Biochemist: This site on an SRCR domain-containing protein from jawed vertebrates is mostly loops, rich in aspartate and exposed backbone. How does a binder compete with water for such a polar surface?

The target is: MEEGIIRLMNGSGPHEGRVEVFHDRHWGTVCDDGWDKKDGDVVCRMLGFRGIEEIYRMAAFGQGKGRIWMDDVACKGTEDSLLQCSFSSWGKTNCGHAEDAGVKCLRQ

The starting design, a 75-residue minibinder, is: SKEKKFFKEFKKYRKLMIKEAEKLLKKGEIKSAKKAKIYYKNAMLLLRQNPKFKKLADPITDLYRKVIHKYRALQ

The two are predicted to dock like this:
Amino acid sequence: MEEGIIRLMNGSGPHEGRVEVFHDRHWGTVCDDGWDKKDGDVVCRMLGFRGIEEIYRMAAFGQGKGRIWMDDVACKGTEDSLLQCSFSSWGKTNCGHAEDAGVKCLRQ
Amino acid sequence: SKEKKFFKEFKKYRKLMIKEAEKLLKKGEIKSAKKAKIYYKNAMLLLRQNPKFKKLADPITDLYRKVIHKYRALQ
């Protein structure tokens, strides 16, 4: 499993779910503090979708496990990868999994 | 009523958040970023407990992103 890849978990299909990132050999989640459509658009385009339909906060797609890798994500919306956006240091957060961020992407 | 109690508490945290955000955005008071985050998270907790008002999350999240951007610009 390659560093920095993204997956969507616990959605009704591949176009939606809890955002998880693979970092330091583990899947982890993203906190919903500051989470908005610009961030979701970057995630969705990374996964090959047309873009963002809707962002989700408050673990709308269920709580993840393990680390919360990213917090205070603040993408401009033009980035090629979520990892190129401004965010807190890896794993540095005051969040719990009740704050796990999600997306629903526009299908092709 | 439950709704009146919710709005009273939500407005309290929103006002506190705005006050701290303005200290950072207008005056550069870096310590206000942490305080603004605390009040933002308390407001968001109230919305989690009252999901029919979840649309109120968008305006306070917009403000919080400005706090994030300003804080990082000052680092």
């Amino acid at each position: 499993m390659e560093e920095g890849i993204i997956r969507l978990m616990n959605g009704s299909g591949p176009h939606e779910g809890r955002v998880e990132v693979f970092h330091d050999r583990h899947w982890g989640t993203v906190c919903d503090d500051g989470w908005d459509k610009k961030d979701g658009d970057v995630v969705c385009r990374m996964l090959g979708f047309r873009g963002i339909e809707e962002i989700y906060r408050m673990a709308a797609f269920g709580q993840g496990k393990g680390r919360i890798w990213m917090d205070d994500v603040a993408c401009k919306g033009t980035e090629d990868s979520l990892l190129q956006c401004s965010f807190s240091s890896w794993g540095k957060t005051n969040c719990g999994h009740a704050e796990d961020a999600g997306v629903k992407c526009l299908r092709q | 009523s439950k709704e009146k109690k919710f709005f009273k508490e939500f407005k309290k945290y929103r006002k506190l958040m705005i006050k701290e955000a303005e200290k950072l955005l207008k005056k550069g008071e870096i310590k206000s970023a942490k305080k603004a985050k605390i009040y933002y998270k308390n407001a968001m907790l109230l919305l989690r407990q009252n999901p029919k008002f979840k649309k109120l999350a968008d305006p306070i999240t917009d403000l919080y992103r400005k706090v994030i951007h300003k804080y990082r610009a000052l680092q």

Structural biologist: It has to replace the hydrogen bonds that water supplies and cover what nonpolar surface there is. All the structures and binding outcomes we discuss are computed, not measured.

Biochemist: Take the binder with aspartate in place of Glu29 and tyrosine in place of Phe53. What happens?

Structural biologist: Both are loop residues with no lasting hold on the target. Computed binding goes down sharply, and no reliable pose emerges. The contacts don't explain this.

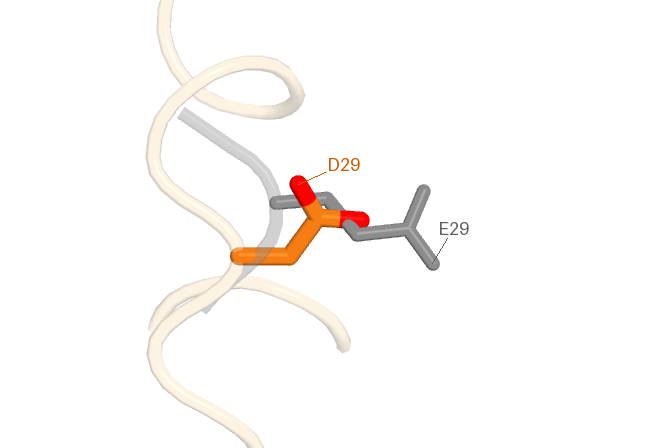
Aspartate in place of binder Glu29, with the old side chain gray and the new orange; target residues, blue in these close-ups, are too distant to appear. Dashes in these pictures mark polar contacts in a single prediction; the text counts only contacts that most of the models share.

Biochemist: What about glutamate in place of His69?

Structural biologist: His69, on helix 3, rests against target Ala74. The variant scores far below the running best, with no dependable placement. The acidic site may repel the added negative charge.

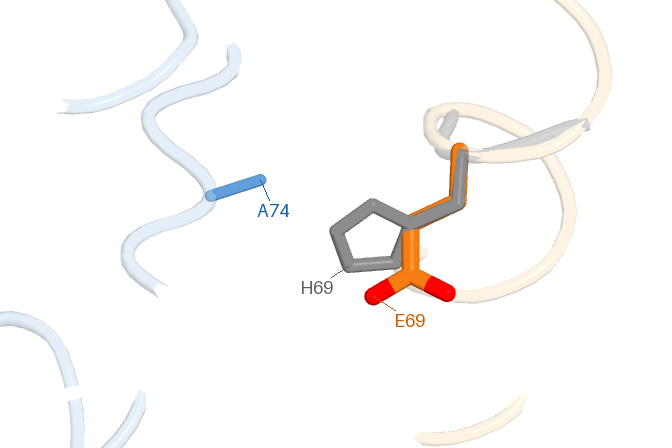
Glutamate in place of binder His69, overlaid on the earlier pose beside target Ala74.

Biochemist: And phenylalanine in place of Ile68, with threonine in place of Arg72?

Structural biologist: On helix 3, Ile68 touches target Asp72. Arg72 hydrogen-bonds to the target's Asp72 backbone and Ser86, and lies against Phe87. Computed binding goes far down, leaving the pose uncertain. Threonine is probably too short for those bonds, though the bulky ring could also be responsible.

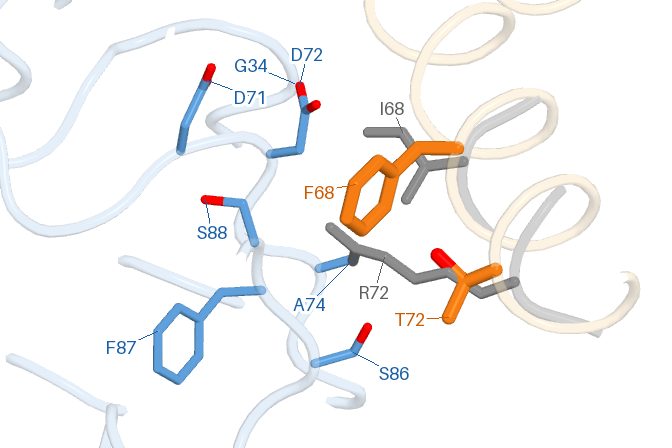
Phenylalanine and threonine in place of binder Ile68 and Arg72, overlaid on the earlier pose near target Asp72, Ser86 and Phe87.

Biochemist: How does valine in place of Lys37 fare, with lysine in place of Arg48?

Structural biologist: From helix 2, Lys37 forms salt bridges with target Asp33, Asp71 and Asp72, while Arg48 leans on target Met58. This pair scores far below the running best and cannot be placed reliably. Leaving the aspartate cluster without its counter-charge is a plausible cause.

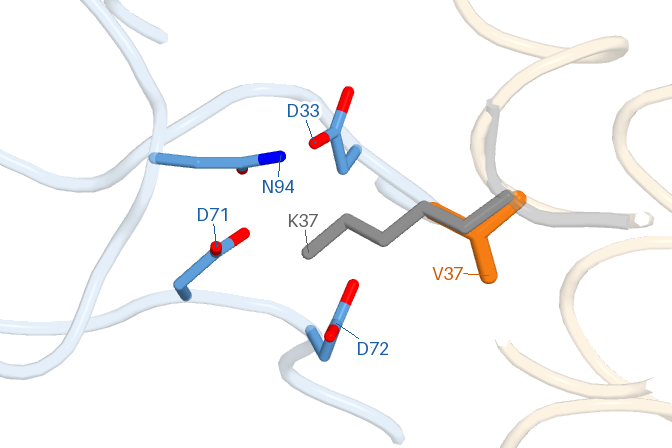
Valine in place of binder Lys37, overlaid on the earlier pose near target Asp33, Asp71 and Asp72.

Biochemist: Suppose it is glutamate in place of Lys37, with valine in place of Leu47?

Structural biologist: Lys37 pairs with that cluster, and Leu47, also on helix 2, grazes target Met58. Computed binding goes down steeply, with no convincing complex. Glutamate would face like charges, although the valine may contribute.

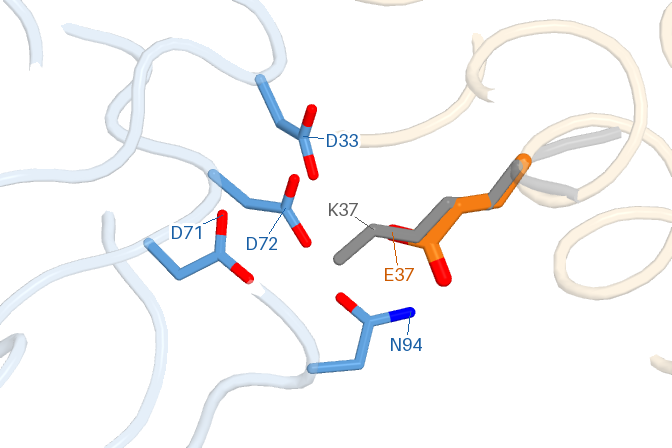
Glutamate in place of binder Lys37, overlaid on the earlier pose near target Asp33, Asp71 and Asp72.

Biochemist: What of tyrosine in place of both Lys41 and Ala57?

Structural biologist: Lys41, on helix 2, bridges target Asp33 and Glu99; Ala57, on helix 3, just brushes target Arg57. The variant scores far below the running best, its pose unresolved. Lost charge pairing, crowding by the rings, or both could account for it.

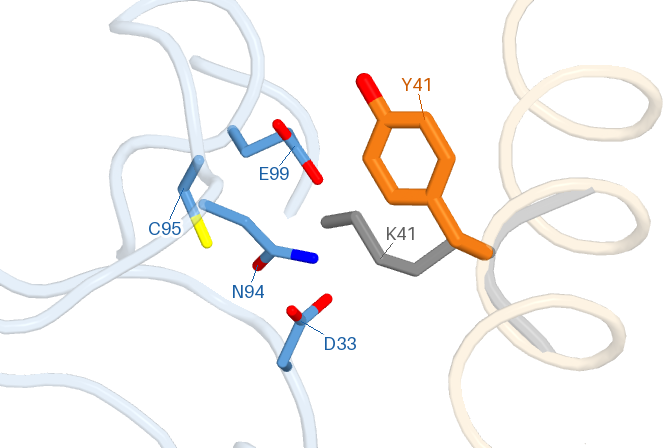
Tyrosine in place of binder Lys41, overlaid on the earlier pose near target Asp33, Asn94 and Glu99.

Biochemist: And lysine in place of Asn42?

Structural biologist: Asn42 sits on helix 2 without a persistent target contact. Computed binding goes up, making this the running best. The lysine finds no steady partner either, so contacts offer no direct explanation; longer-range attraction to the acidic surface is one possibility.

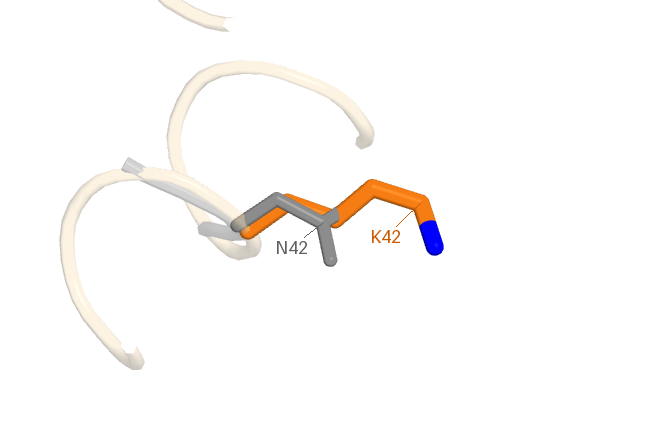
Lysine in place of binder Asn42, with no target residue near enough to draw.

Biochemist: Carrying Lys42 forward, what do leucine in place of Lys41 and methionine in place of Arg48 do?

Structural biologist: Lys41 now touches target Asn94 besides bridging Asp33 and Glu99, and Arg48 meets target Met58 and Ala98. Computed binding goes down heavily, and no trustworthy pose remains. Both mutations remove positive charge, which nonpolar bulk apparently cannot replace.

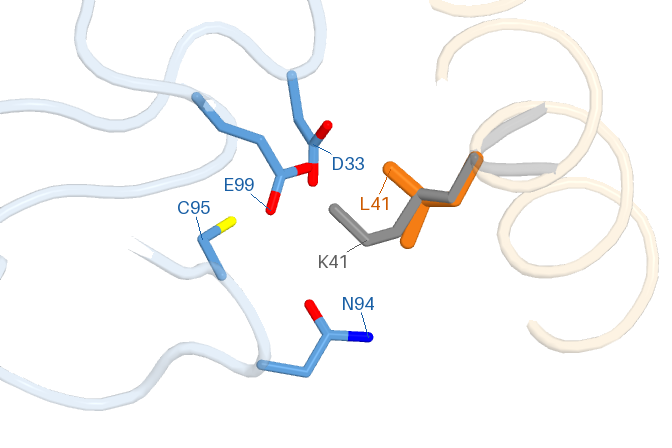
Leucine in place of binder Lys41, overlaid on the earlier pose near target Asp33, Asn94 and Glu99.

Biochemist: How about leucine in place of Lys37 and glycine in place of Asp58?

Structural biologist: Lys37 holds the aspartate cluster, and Asp58, on helix 3, pairs with target Arg57. The result scores far below the running best, without a credible placement. Neither replacement can form salt bridges, and glycine may also loosen the helix.

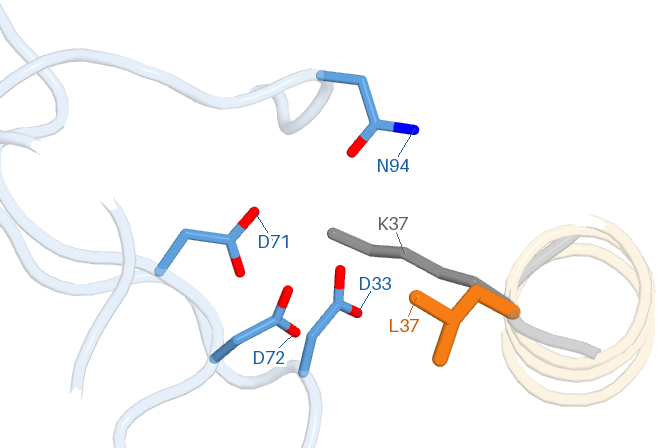
Leucine in place of binder Lys37, overlaid on the earlier pose near target Asp33, Asp71 and Asp72.

Biochemist: Then leucine in place of Tyr40, with methionine in place of Ala57?

Structural biologist: Tyr40, on helix 2, lies over target Asp33 and hydrogen-bonds to the Gly34 backbone. Ala57 skims target Arg57 and Met58. Computed binding goes far down, and the arrangement is uncertain. Leucine's lack of a hydroxyl may matter, as may methionine's size.

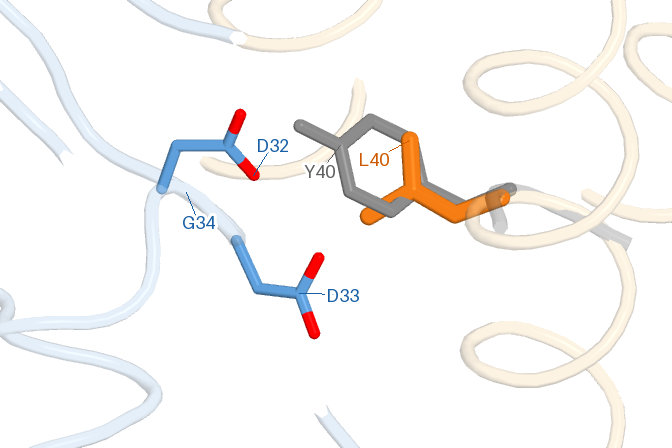
Leucine in place of binder Tyr40, overlaid on the earlier pose near target Asp32, Asp33 and Gly34.

Biochemist: What follows from phenylalanine in place of Met44 and lysine in place of Arg65?

Structural biologist: Met44, on helix 2, contacts target Met58. Arg65, on helix 3, hydrogen-bonds to the target backbone at Gly34, Val73 and Cys75 and forms salt bridges with Asp36 and Asp39. The variant scores far below the running best. Phe44 touches target Asp32, Arg57 and Met58; Lys65 keeps the salt bridges but loses the Cys75 bond. An amine probably cannot span what arginine's broad guanidinium group does, though the ring may share the blame.

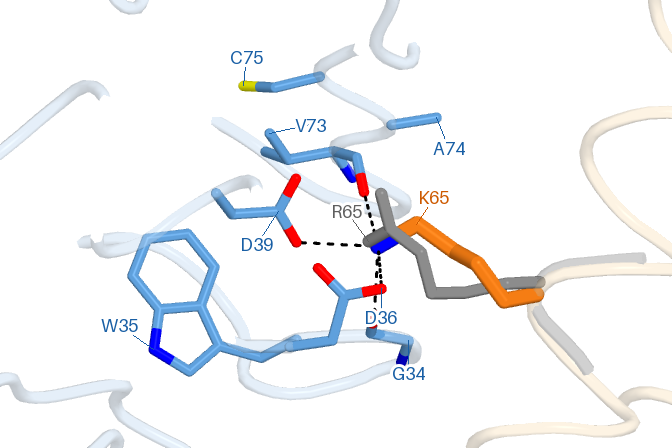
Lysine in place of binder Arg65, among target Gly34, Asp36, Asp39, Val73 and Cys75.

Biochemist: And glutamate in place of His69, now with Lys42 present?

Structural biologist: Here His69 only just reaches target Ala74. Computed binding again goes down sharply, with no reliable pose. With so little contact to lose, charge repulsion seems the likelier cause.

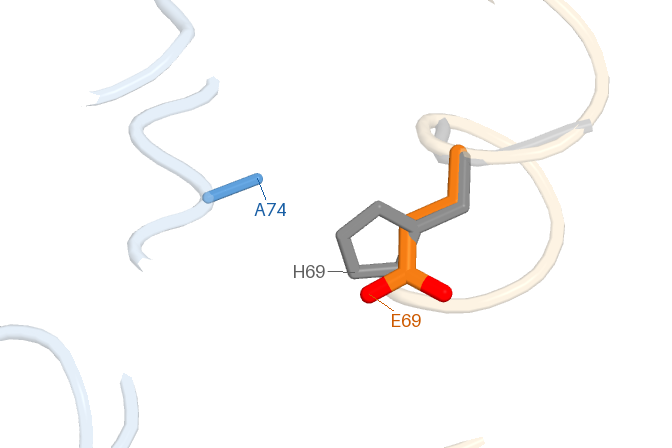
Glutamate in place of binder His69, overlaid on the earlier pose next to target Ala74.

Biochemist: What about glutamate in place of Arg14 and alanine in place of Ser32?

Structural biologist: They lie on helices 1 and 2 respectively, neither in steady contact with the target. This variant scores above the running best and replaces it, so both mutations carry forward. The new residues also stay off the target, while binder His69 settles against target Ala74. Alanine might stabilize its helix, but neither mutation can be credited alone.

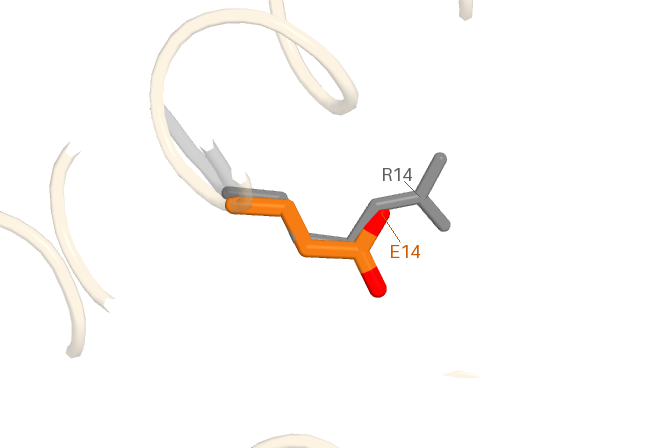
Glutamate in place of binder Arg14, with no target residue near enough to draw.

Biochemist: How does tyrosine in place of Arg65 compare?

Structural biologist: Arg65 ties into the target's backbone, Asp36 and Asp39, despite the like charge of target Lys38 nearby. Computed binding goes down by a wide margin. Tyrosine rests on target Lys38 and Ala74, and binder His69 gains a bond to the Ala74 backbone, but arginine's hydrogen bonds and salt bridges vanish. This single mutation suggests that network is central.

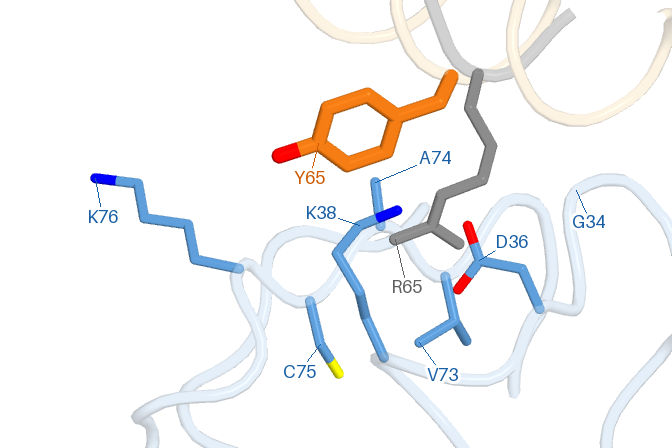
Tyrosine in place of binder Arg65, near target Asp36, Lys38 and Ala74.

Biochemist: And methionine in place of Tyr64, with lysine in place of Arg65?

Structural biologist: Beside Arg65 and its network, Tyr64 covers target Asp33, Gly34 and Asp72, hydrogen-bonding to the last. The pair scores below the running best. Met64 hardly reaches target Gly34, and Lys65 again misses target Cys75. Either loss could explain the drop.

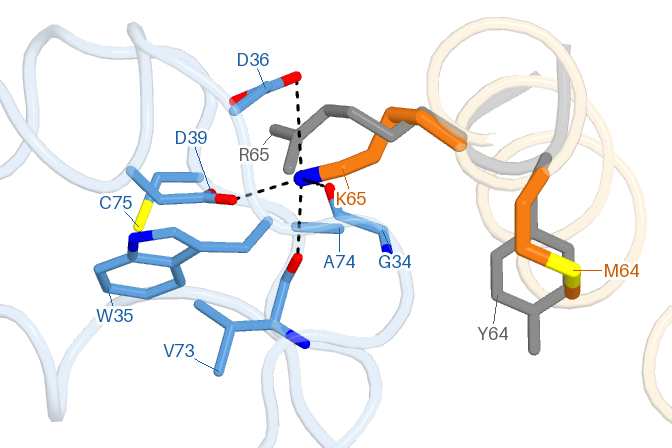
Methionine and lysine in place of binder Tyr64 and Arg65, near target Gly34, Asp36, Asp39 and Cys75.

Biochemist: What does leucine in place of Lys54 do?

Structural biologist: Lys54, on helix 3, lies against target Met58. Computed binding is about unchanged, and the running best stays. Leucine makes the same contact, suggesting that lysine contributes through its hydrocarbon stem.

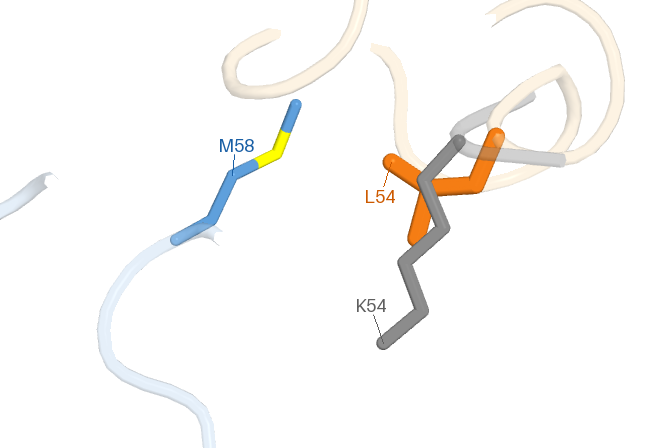
Leucine in place of binder Lys54, beside target Met58.

Biochemist: And tyrosine in place of Lys54?

Structural biologist: Starting from that same contact with target Met58, computed binding goes down. Tyrosine keeps it and adds packing and a hydrogen bond to target Arg57. The contacts don't explain the decline; perhaps a rigid ring fits less comfortably than an aliphatic chain.

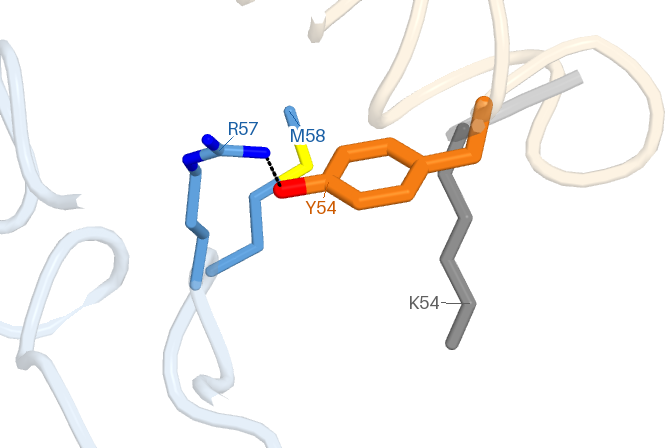
Tyrosine in place of binder Lys54, beside target Arg57 and Met58.

Biochemist: How about valine in place of Ile68?

Structural biologist: Ile68 sits against target Asp72. The variant scores roughly level with the running best and is not kept. Valine preserves the contact, so isoleucine's extra carbon seems dispensable.

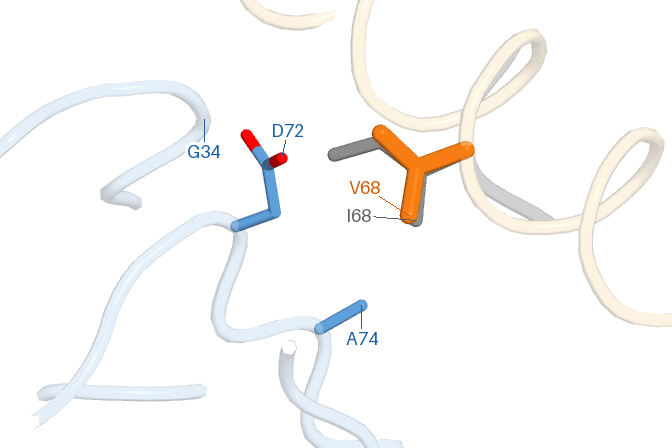
Valine in place of binder Ile68, near target Gly34, Asp72 and Ala74.

Biochemist: And tryptophan in place of Thr61?

Structural biologist: Thr61, on helix 3, nestles against target Gly34 and Arg57. Computed binding goes down greatly. Tryptophan retains only Arg57, binder Met44 and Arg48 lose target Met58, and binder Lys41 loses target Asn94. The large ring probably wedges the surfaces apart.

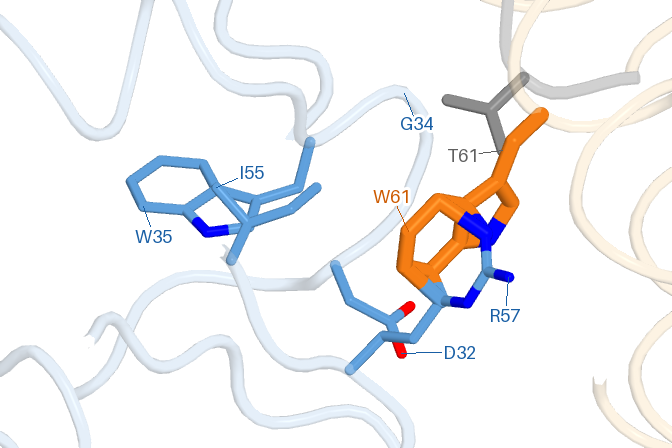
Tryptophan in place of binder Thr61, near target Gly34, Trp35 and Arg57.

Biochemist: Which design is best overall?

Structural biologist: The one with glutamate in place of Arg14, alanine in place of Ser32 and lysine in place of Asn42. It scores far above the start and its predicted interface is confident, although none of these residues steadily touches the target.

Its sequence is: SKEKKFFKEFKKYEKLMIKEAEKLLKKGEIKAAKKAKIYYKKAMLLLRQNPKFKKLADPITDLYRKVIHKYRALQ

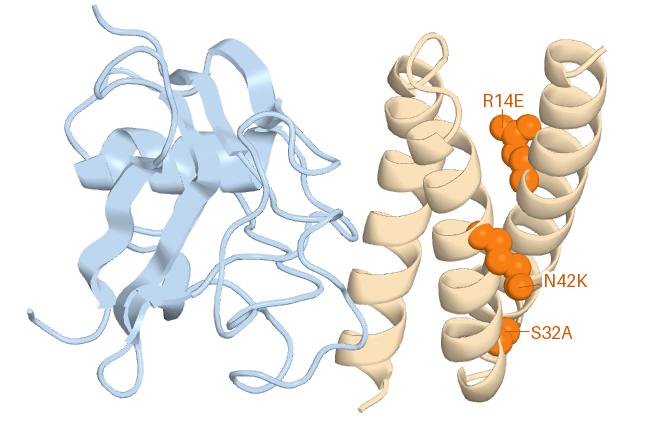
The whole final complex, with the target pale blue, the binder pale orange, and binder Glu14, Ala32 and Lys42 as orange spheres.

Biochemist: So what does this target want from a binder?

Structural biologist: The predictions favor long, positive side chains facing its acidic loops. The clearest case is binder Arg65, which serves carboxylates and backbone together. Binder Lys37 and Lys41 supply salt bridges, and Tyr40, Tyr64 and Arg72 combine packing with hydrogen bonds, though the evidence for these comes from paired mutations. Target Arg57 is met by binder Asp58, and target Met58 by binder Met44, Leu47 and the stems of Arg48 and Lys54.

On the binder, the models also favor a small residue at 61, and accept leucine at 54 and valine at 68. They argue against glutamate at 69, tryptophan at 61, tyrosine at 54 or 65, and giving up the positive charges that face the target's aspartates.